# Substitutions in a Minibinder Directed at DnaA

The target was the chromosomal replication initiation ATPase DnaA from Texcoconibacillus texcoconensis.

Target sequence: MAENGNEWWNQVLKKISNEIPKPSFETWFVKTEAEIEGNTIIVKASNEFAADWIENRYKDFIFKTVKEVMGEGYEIHVDNSDKGNMRSEASSSLSEYEELKRLTRETINQVSELIEINKLQNAKIEALEKRISQLEAEK

Starting binder sequence: NEERKRLQSMLEKVLDFFETLEEIFDMSPAEAFRELRKLDRRVDELAEELKEVEEDSEKAEEIKPLITLLYKIIEKLAIFFFEKLKEEQ

Folding the sequences together gives this model.
Amino acid sequence: MAENGNEWWNQVLKKISNEIPKPSFETWFVKTEAEIEGNTIIVKASNEFAADWIENRYKDFIFKTVKEVMGEGYEIHVDNSDKGNMRSEASSSLSEYEELKRLTRETINQVSELIEINKLQNAKIEALEKRISQLEAEK
Amino acid sequence: NEERKRLQSMLEKVLDFFETLEEIFDMSPAEAFRELRKLDRRVDELAEELKEVEEDSEKAEEIKPLITLLYKIIEKLAIFFFEKLKEEQ
């Protein structure tokens, strides 16, 4: 049985690229390859870190997408290919990193405030509930 | 009253997750990537716990956007530290 793994995998990649943000696709999927072994598709990631992330976050998504393209469900196994020549296009993303850090601190402050507001509301509710119970018992 | 306490506990977990994210920013790339993986799994567990709460709860609607934001920051940081790991090789 002859199969063209590049064509069917390219179709899967095209569907994935339409469903997730471009930075995520370019980071995790662009350099992947895949082959069919029996009822299993082996996805070869660019290195061990990518393989680990894809396996954890994207395995179910790959399963669904493969089913749409191939017409049947295959088990998905993610492995690294250890192809060696990894090019790092180090984008100078220091400003994005710092923006995420600022956003995280701002969110901590907002959630802390929300927690305090909710604690005050819960304390008021508990006090009112106790007062109602006391009044009902006095009748 | 039990639901109010459960939702308050979930919100405190959300705070803990954001505080964990803040620590991750200053970690080495390998440690950060590993810690992001662990955090991602913990957020998944909280998301499943939230599904057990009534759909129309006001407190649940406050937590859902925070979970969405956690996933976004986790993914963006994973990409950032993945690129750093490639530079170290």

All structures and outcomes described here were computed, and no affinity was measured.

## Round 1

Phe82Tyr and Glu83Lys, both in the binder's third helix, left the ranking about level with the starting design, which remained the running best. Tyr82 kept the ring's contacts with target Thr27, Trp28, Asn47, Phe49 and Ala50 and added a hydrogen bond to Asn47. Lys83 reached target Ser92, but binder Ala78 lost target Trp28.

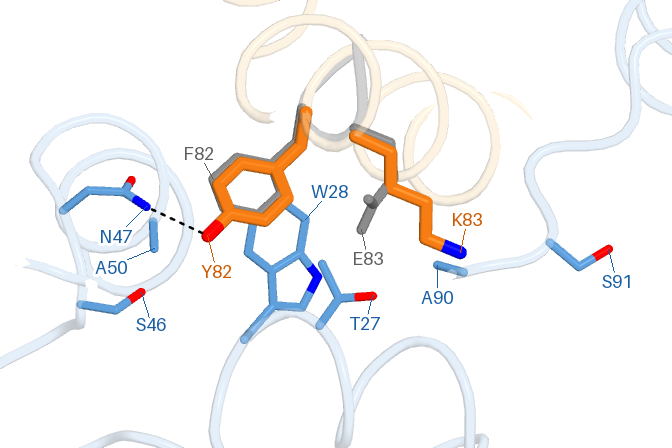
Phe82Tyr and Glu83Lys near target Thr27, Trp28 and Asn47, with old side chains in gray, new ones in orange and target residues in blue. The close-ups each come from a single predicted structure, whose polar contacts are dashed; the text follows the consensus of the predictions, so the two can differ.

## Round 2

The combination of Leu21Gln, Leu36Val, Glu62Phe and Gln89Glu scored below the running best. Gln21 gained a hydrogen bond to target Thr104, but Phe62, in helix 3, only grazed target Leu114, against which the glutamate had rested. Salt bridges to target Glu96 and Lys101 also disappeared, perhaps outweighing the gain.

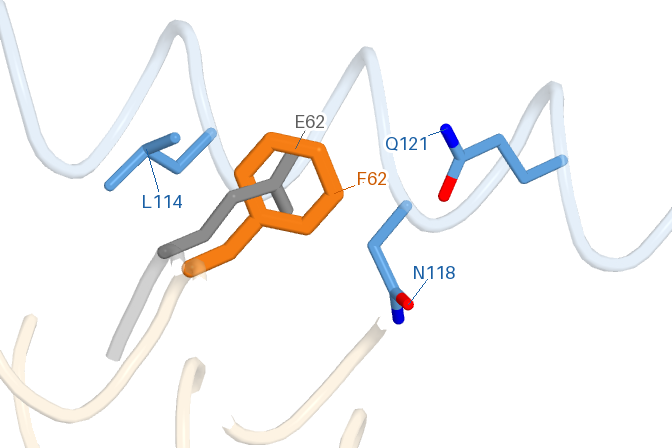
Glu62Phe with target Leu114, Asn118 and Gln121.

## Round 3

With Glu22Lys, Leu36Glu, Leu77Phe and Ala78Leu, predicted binding was far weaker. The complex could not be modelled reliably, so only the old contacts offered clues. Lys22 put a positive charge where helix 1 had paired with target Arg105, while Glu36 and Leu78 brought charge and bulk to positions facing target Trp53.

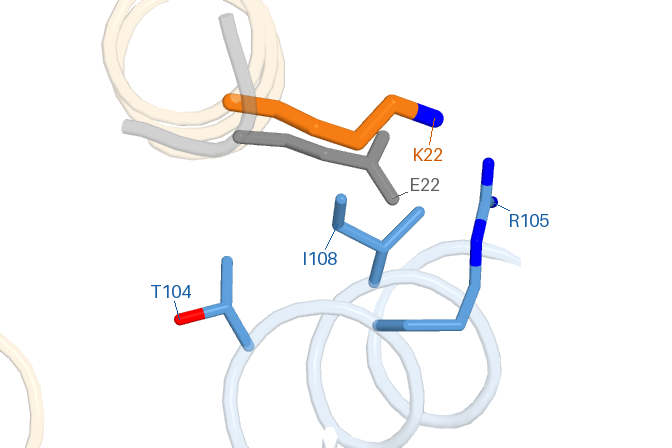
Glu22Lys, superimposed on the earlier pose, beside target Thr104, Arg105 and Ile108.

## Round 4

A variant carrying Glu22Asp, Arg41Asn, Leu66Ile and Phe82Glu ranked worse. Asp22 preserved the salt bridge to target Arg105, and Ile66 still met target Val111. Glu82 hydrogen-bonded to target Asn47 but gave up the rest of the ring's partners, including Trp28 and Phe49. A carboxylate probably suited this aromatic patch poorly.

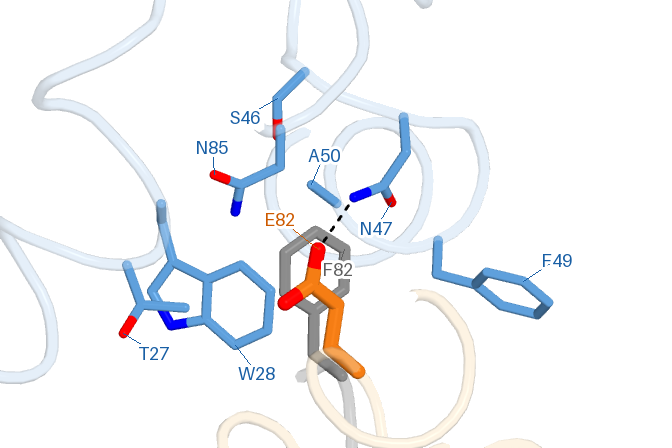
Phe82Glu among target Trp28, Asn47 and Phe49.

## Round 5

Leu21Glu, Phe25Leu and Phe80Arg made the design much less likely to bind, by the model. No dependable pose emerged. Binder Phe25, in helix 1, and Phe80, in helix 3, had both leaned against target Tyr97, so removing both rings while adding charges may have disrupted a shared hydrophobic patch.

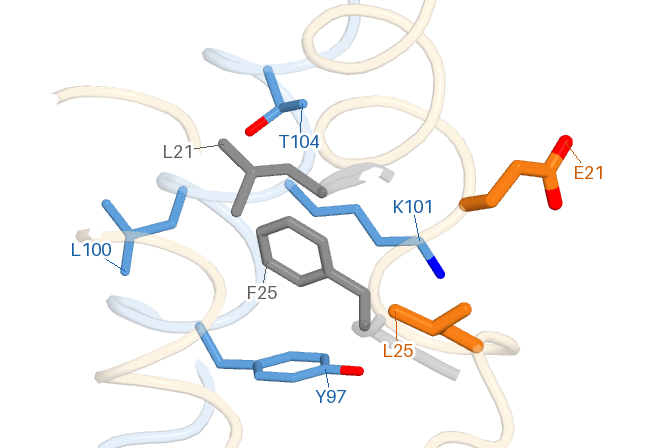
Phe25Leu and Leu21Glu, overlaid on the earlier pose, with target Tyr97, Leu100, Lys101 and Thr104.

## Round 6

Together, Phe25Leu, Tyr71Ala, Ala78Val and Phe81Tyr were expected to reduce affinity. Leu25 retained target Tyr97 and Lys101 but no longer reached Leu100 or Thr104, and Ala71, in helix 3, lacked the tyrosine's contact with target Arg57. The smaller side chains plausibly left these surfaces less well covered.

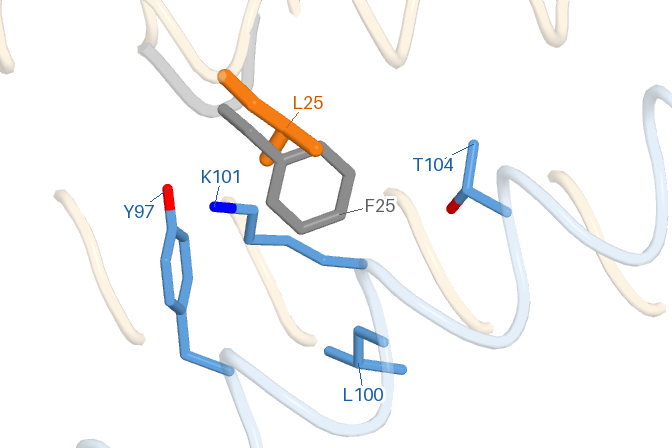
Phe25Leu beside target Tyr97, Leu100, Lys101 and Thr104.

## Round 7

The ranking hardly moved with Phe18Val, Phe82Val and Glu83Asp, and the starting design stayed the running best. Of the ring's target partners, Val82 kept only Trp28. Compensation may have come from Asp83, which hydrogen-bonded to the target loop at Ser91 and Ser92, or from Val18 in helix 1, which added target Thr104.

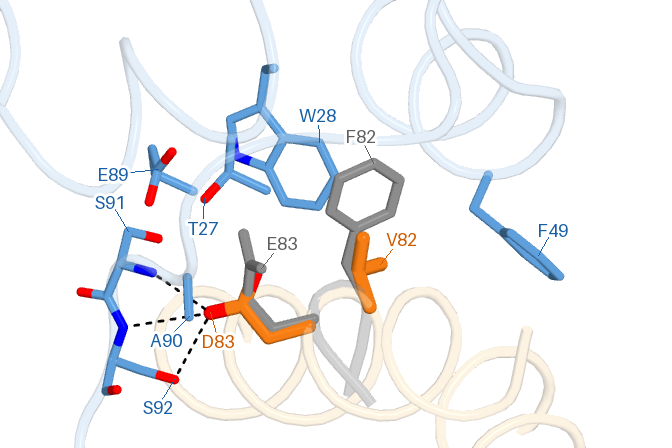
Phe82Val and Glu83Asp with target Trp28, Phe49, Ser91 and Ser92.

## Round 8

Gln8Val, Leu36Phe, Phe82Tyr and Lys86Met scored above the starting design, and all four entered the running best. In helix 1, Val8 settled against target Lys119, which gained a salt bridge to binder Glu12. Phe36 maintained contact with target Trp53, Tyr82 again hydrogen-bonded to target Asn47, and Met86 stayed peripheral. No single substitution could be credited, particularly as Tyr82 had appeared without net benefit in round 1.

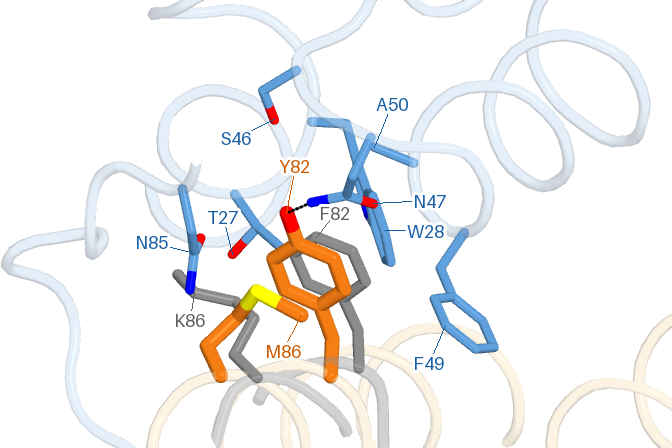
Phe82Tyr and Lys86Met near target Trp28, Asn47, Phe49 and Asn85.

## Round 9

Predicted binding weakened when Asp40Asn and Glu87Phe were added. In helix 2, Asp40 had formed a salt bridge with target Arg57 and a hydrogen bond with Asn56; the neutral amide lost both, though it hydrogen-bonded to Arg57. Phe87 likewise forfeited a salt bridge to target Arg87. Lost charge pairing was a likely cause.

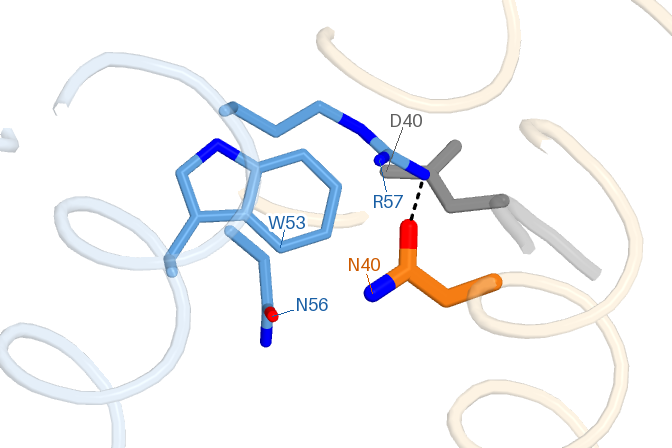
Asp40Asn with target Trp53, Asn56 and Arg57.

## Round 10

Ile73Gln and Gln89Trp scored on a par with the running best and were not kept. In helix 3, Gln73 traded a nonpolar contact with target Leu103 for a hydrogen bond to Thr104, apparently an even exchange. The binder's terminal Trp89 lay against target Asn85, as the glutamine had.

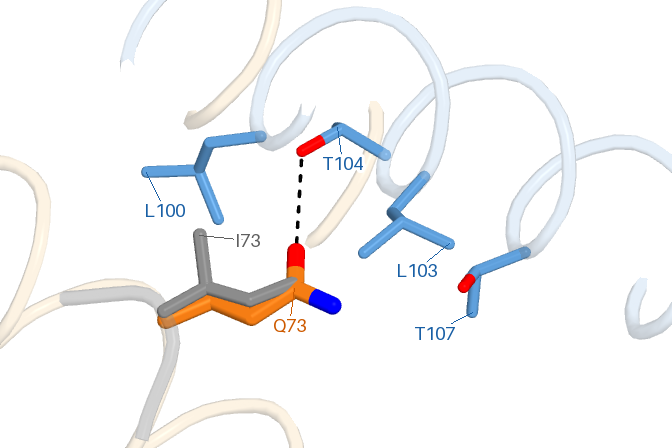
Ile73Gln among target Leu100, Leu103, Thr104 and Thr107.

## Round 11

The pair Glu12Arg and Leu77Met left predicted binding essentially unchanged, so the running best stood. Arg12 lost the salt bridge to target Lys119 and loosened its contact with Ile115, while Met77 drew away from target Tyr97. The contacts did not explain why these losses were tolerated.

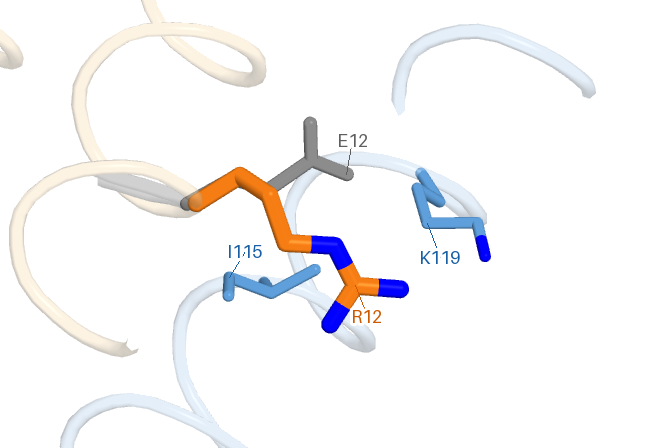
Glu12Arg beside target Ile115 and Lys119.

## Round 12

A variant with Val8Ala and Glu83Arg ranked much like the running best and was set aside. Ala8 no longer reached target Lys119, and Arg83 lacked the glutamate's hydrogen bonds to target Ser92. Both interactions therefore seemed dispensable in this design.

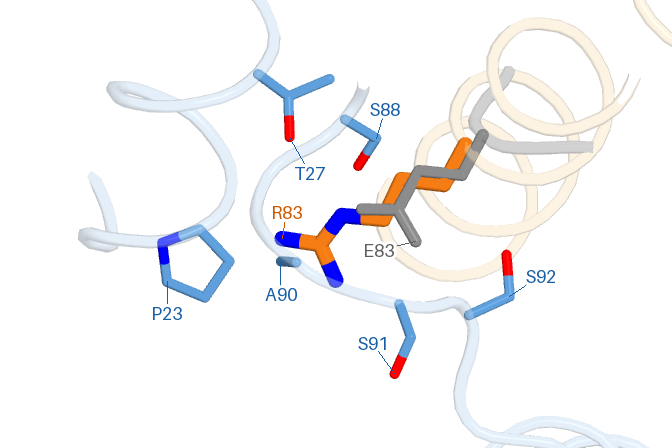
Glu83Arg near target Thr27, Ser88, Ser91 and Ser92.

## Round 13

Lys5Arg with Phe33Tyr ranked worse. Binder position 5 remained at the fringe of the interface. In helix 2, Phe33 had nestled among target Trp28, Phe49 and Trp53, whereas Tyr33 touched Phe49 and Asp52 and neither tryptophan. The added hydroxyl may have been poorly accommodated in this aromatic cluster.

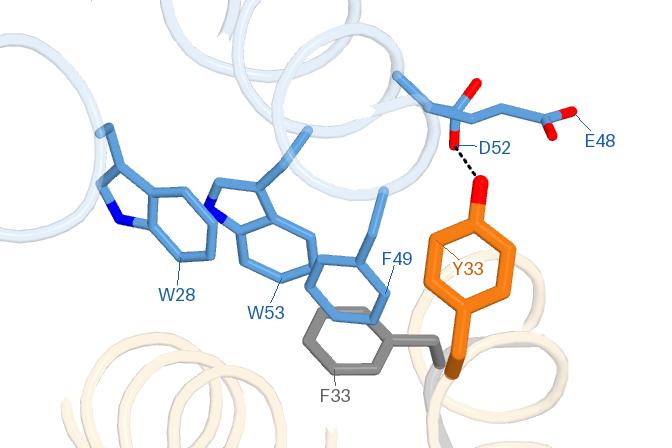
Phe33Tyr with target Trp28, Phe49, Asp52 and Trp53.

## Round 14

The model judged binding less likely after Asn1Ser, Phe18Leu and Phe25Met. Ser1 was marginal, and Leu18 and Met25 kept the target partners of the rings they replaced, so direct contacts gave no clear reason. Elsewhere, contacts were both gained and lost, with binder Leu15 leaving target Val111 and binder Phe33 leaving target Trp28.

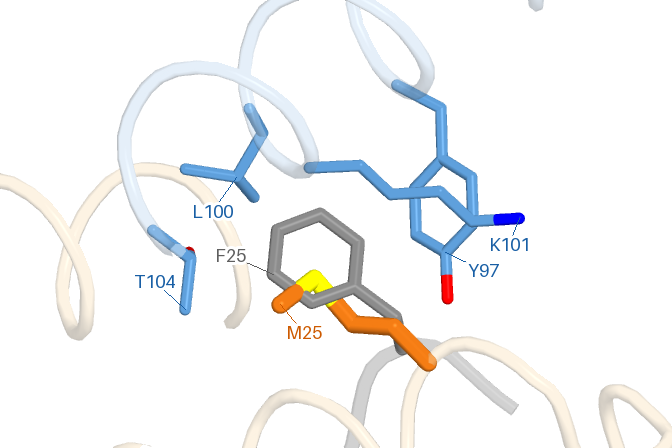
Phe25Met beside target Tyr97, Leu100, Lys101 and Thr104.

## Round 15

Phe25Lys and Met86Arg were expected to reduce affinity sharply. The binder shifted, neither new side chain held a stable contact, and helix 1 lost interactions with target Leu114, Ile115 and Lys119. Since Met86 had been peripheral, the likelier cause was a charge replacing the ring that had covered target Tyr97 and Leu100, next to the positive Lys101.

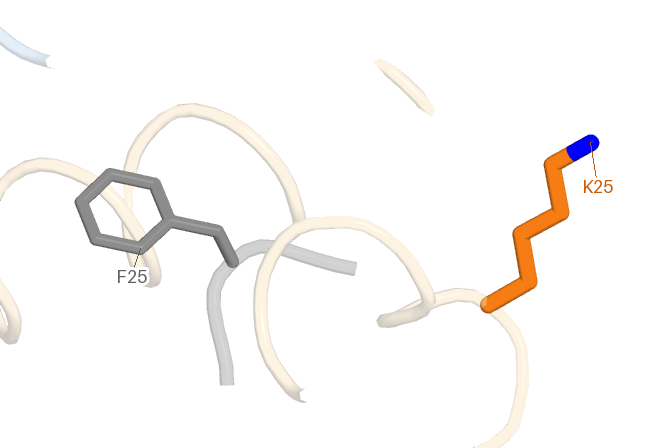
Phe25Lys, with the old binder superimposed on the new pose and no target residue near enough to draw.

## Round 16

Ala30Lys, Glu62Lys and Lys76Gln ranked better and were carried forward. Lys30, in helix 2, brushed target Phe49, where the alanine had made no stable contact. In helix 3, Lys62 stayed only loosely near target Leu114, and Gln76 preserved contact with target Leu100. These small differences did not account for the improvement.

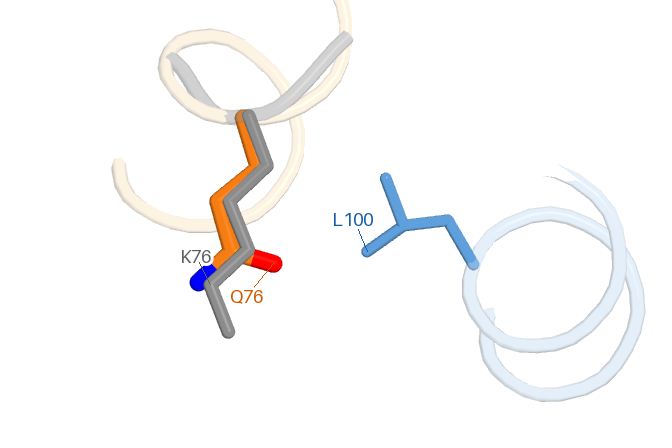
Lys76Gln beside target Leu100.

## Round 17

With Ile73Val, Glu75Phe, Tyr82Gln and Glu83Asn, all in helix 3, the design scored below the running best. Glu75 had hydrogen-bonded to target Ser24, Trp28, Trp53 and Tyr58 and paired with Arg57; Phe75, lacking polar side-chain atoms, merely rested against Thr27 and Trp28. Gln82 left the aromatic patch for a hydrogen bond to target Glu48, Asn83 lost its bonds to target Ser92, and Val73 lost target Leu103. Any of these losses could have contributed.

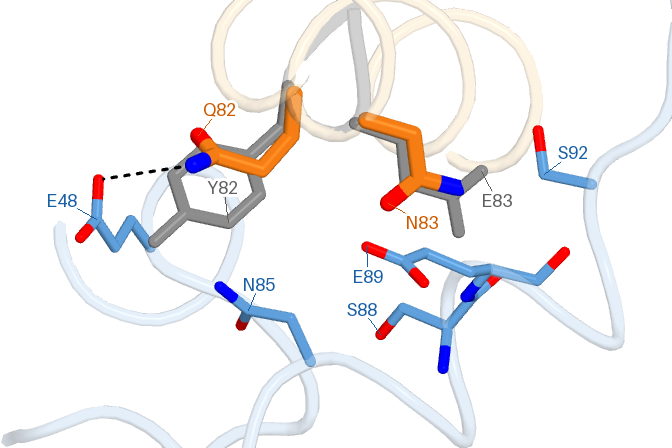
Tyr82Gln and Glu83Asn near target Glu48, Ser88 and Ser92, with the old binder overlaid on the new pose.

## Round 18

Predicted binding was stronger with Phe25Met and Arg37Ile, and both joined the running best. In helix 2, Ile37 replaced a salt bridge to target Asp52 with close packing against Asp52, Trp53 and Asn56. Met25 kept target Tyr97, Lys101 and Thr104 but lost Leu100, which binder Leu77 now reached. Because Phe25Met had accompanied a decline in round 14, the nonpolar surface of Ile37 was a plausible contributor, although neither substitution was tested alone.

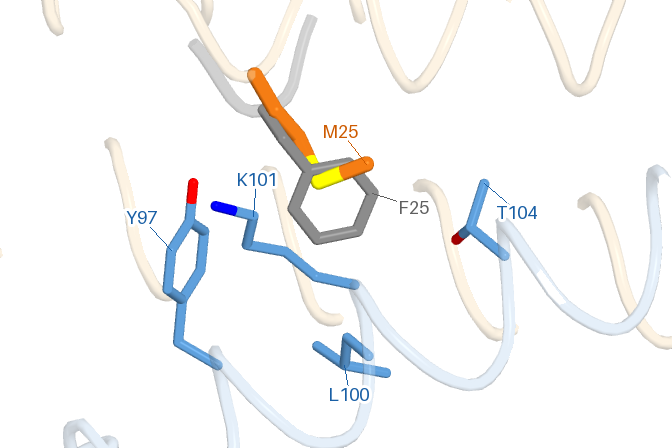
Phe25Met with target Tyr97, Leu100, Lys101 and Thr104.

## The resulting design and the target's preferences

The best design overall came from round 18 and ranked far better than the start. It combined Gln8Val, Phe25Met, Ala30Lys, Leu36Phe, Arg37Ile, Glu62Lys, Lys76Gln, Phe82Tyr and Lys86Met.

Final binder sequence: NEERKRLVSMLEKVLDFFETLEEIMDMSPKEAFREFIKLDRRVDELAEELKEVEEDSEKAEKIKPLITLLYKIIEQLAIFFYEKLMEEQ

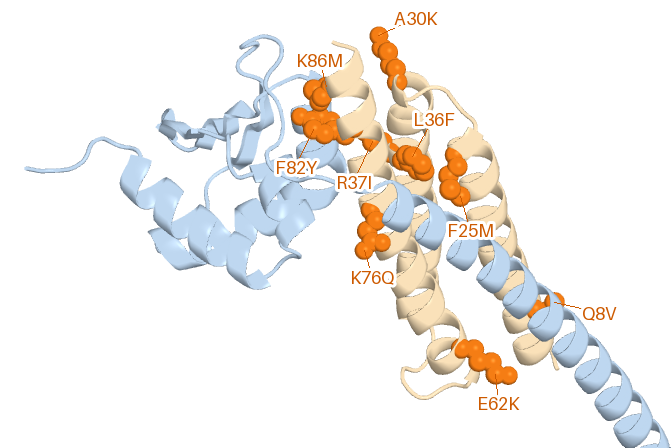
The final complex, with the target in pale blue, the binder in pale orange and side chains that differ from the start as orange spheres.

Because substitutions always came in groups, preferences at single positions remained inferences. Around target Trp28, Phe49 and Trp53, the predictions favored aromatic and aliphatic binder residues: Phe33, Ile37, Ile79 and Tyr82. Phenylalanine also served at position 82, and valine was tolerated in one combination, whereas designs with Glu82, Gln82 or Tyr33 ranked worse. Beside this patch, the predictions favored the binder's acidic Asp40 and Glu75, both paired with target Arg57.

Along the target helix from Tyr97 to Ile115, the favored designs presented nonpolar Leu11, Leu15, Phe18 and Phe80, with Glu22 opposite target Arg105. Binder position 25 suited phenylalanine or, in one combination, methionine; every variant with leucine or lysine there ranked worse. Binder positions 8, 12, 73 and 83 appeared more permissive. Above all, the predictions argued against placing charge at hydrophobic interface positions, a feature of every steep decline.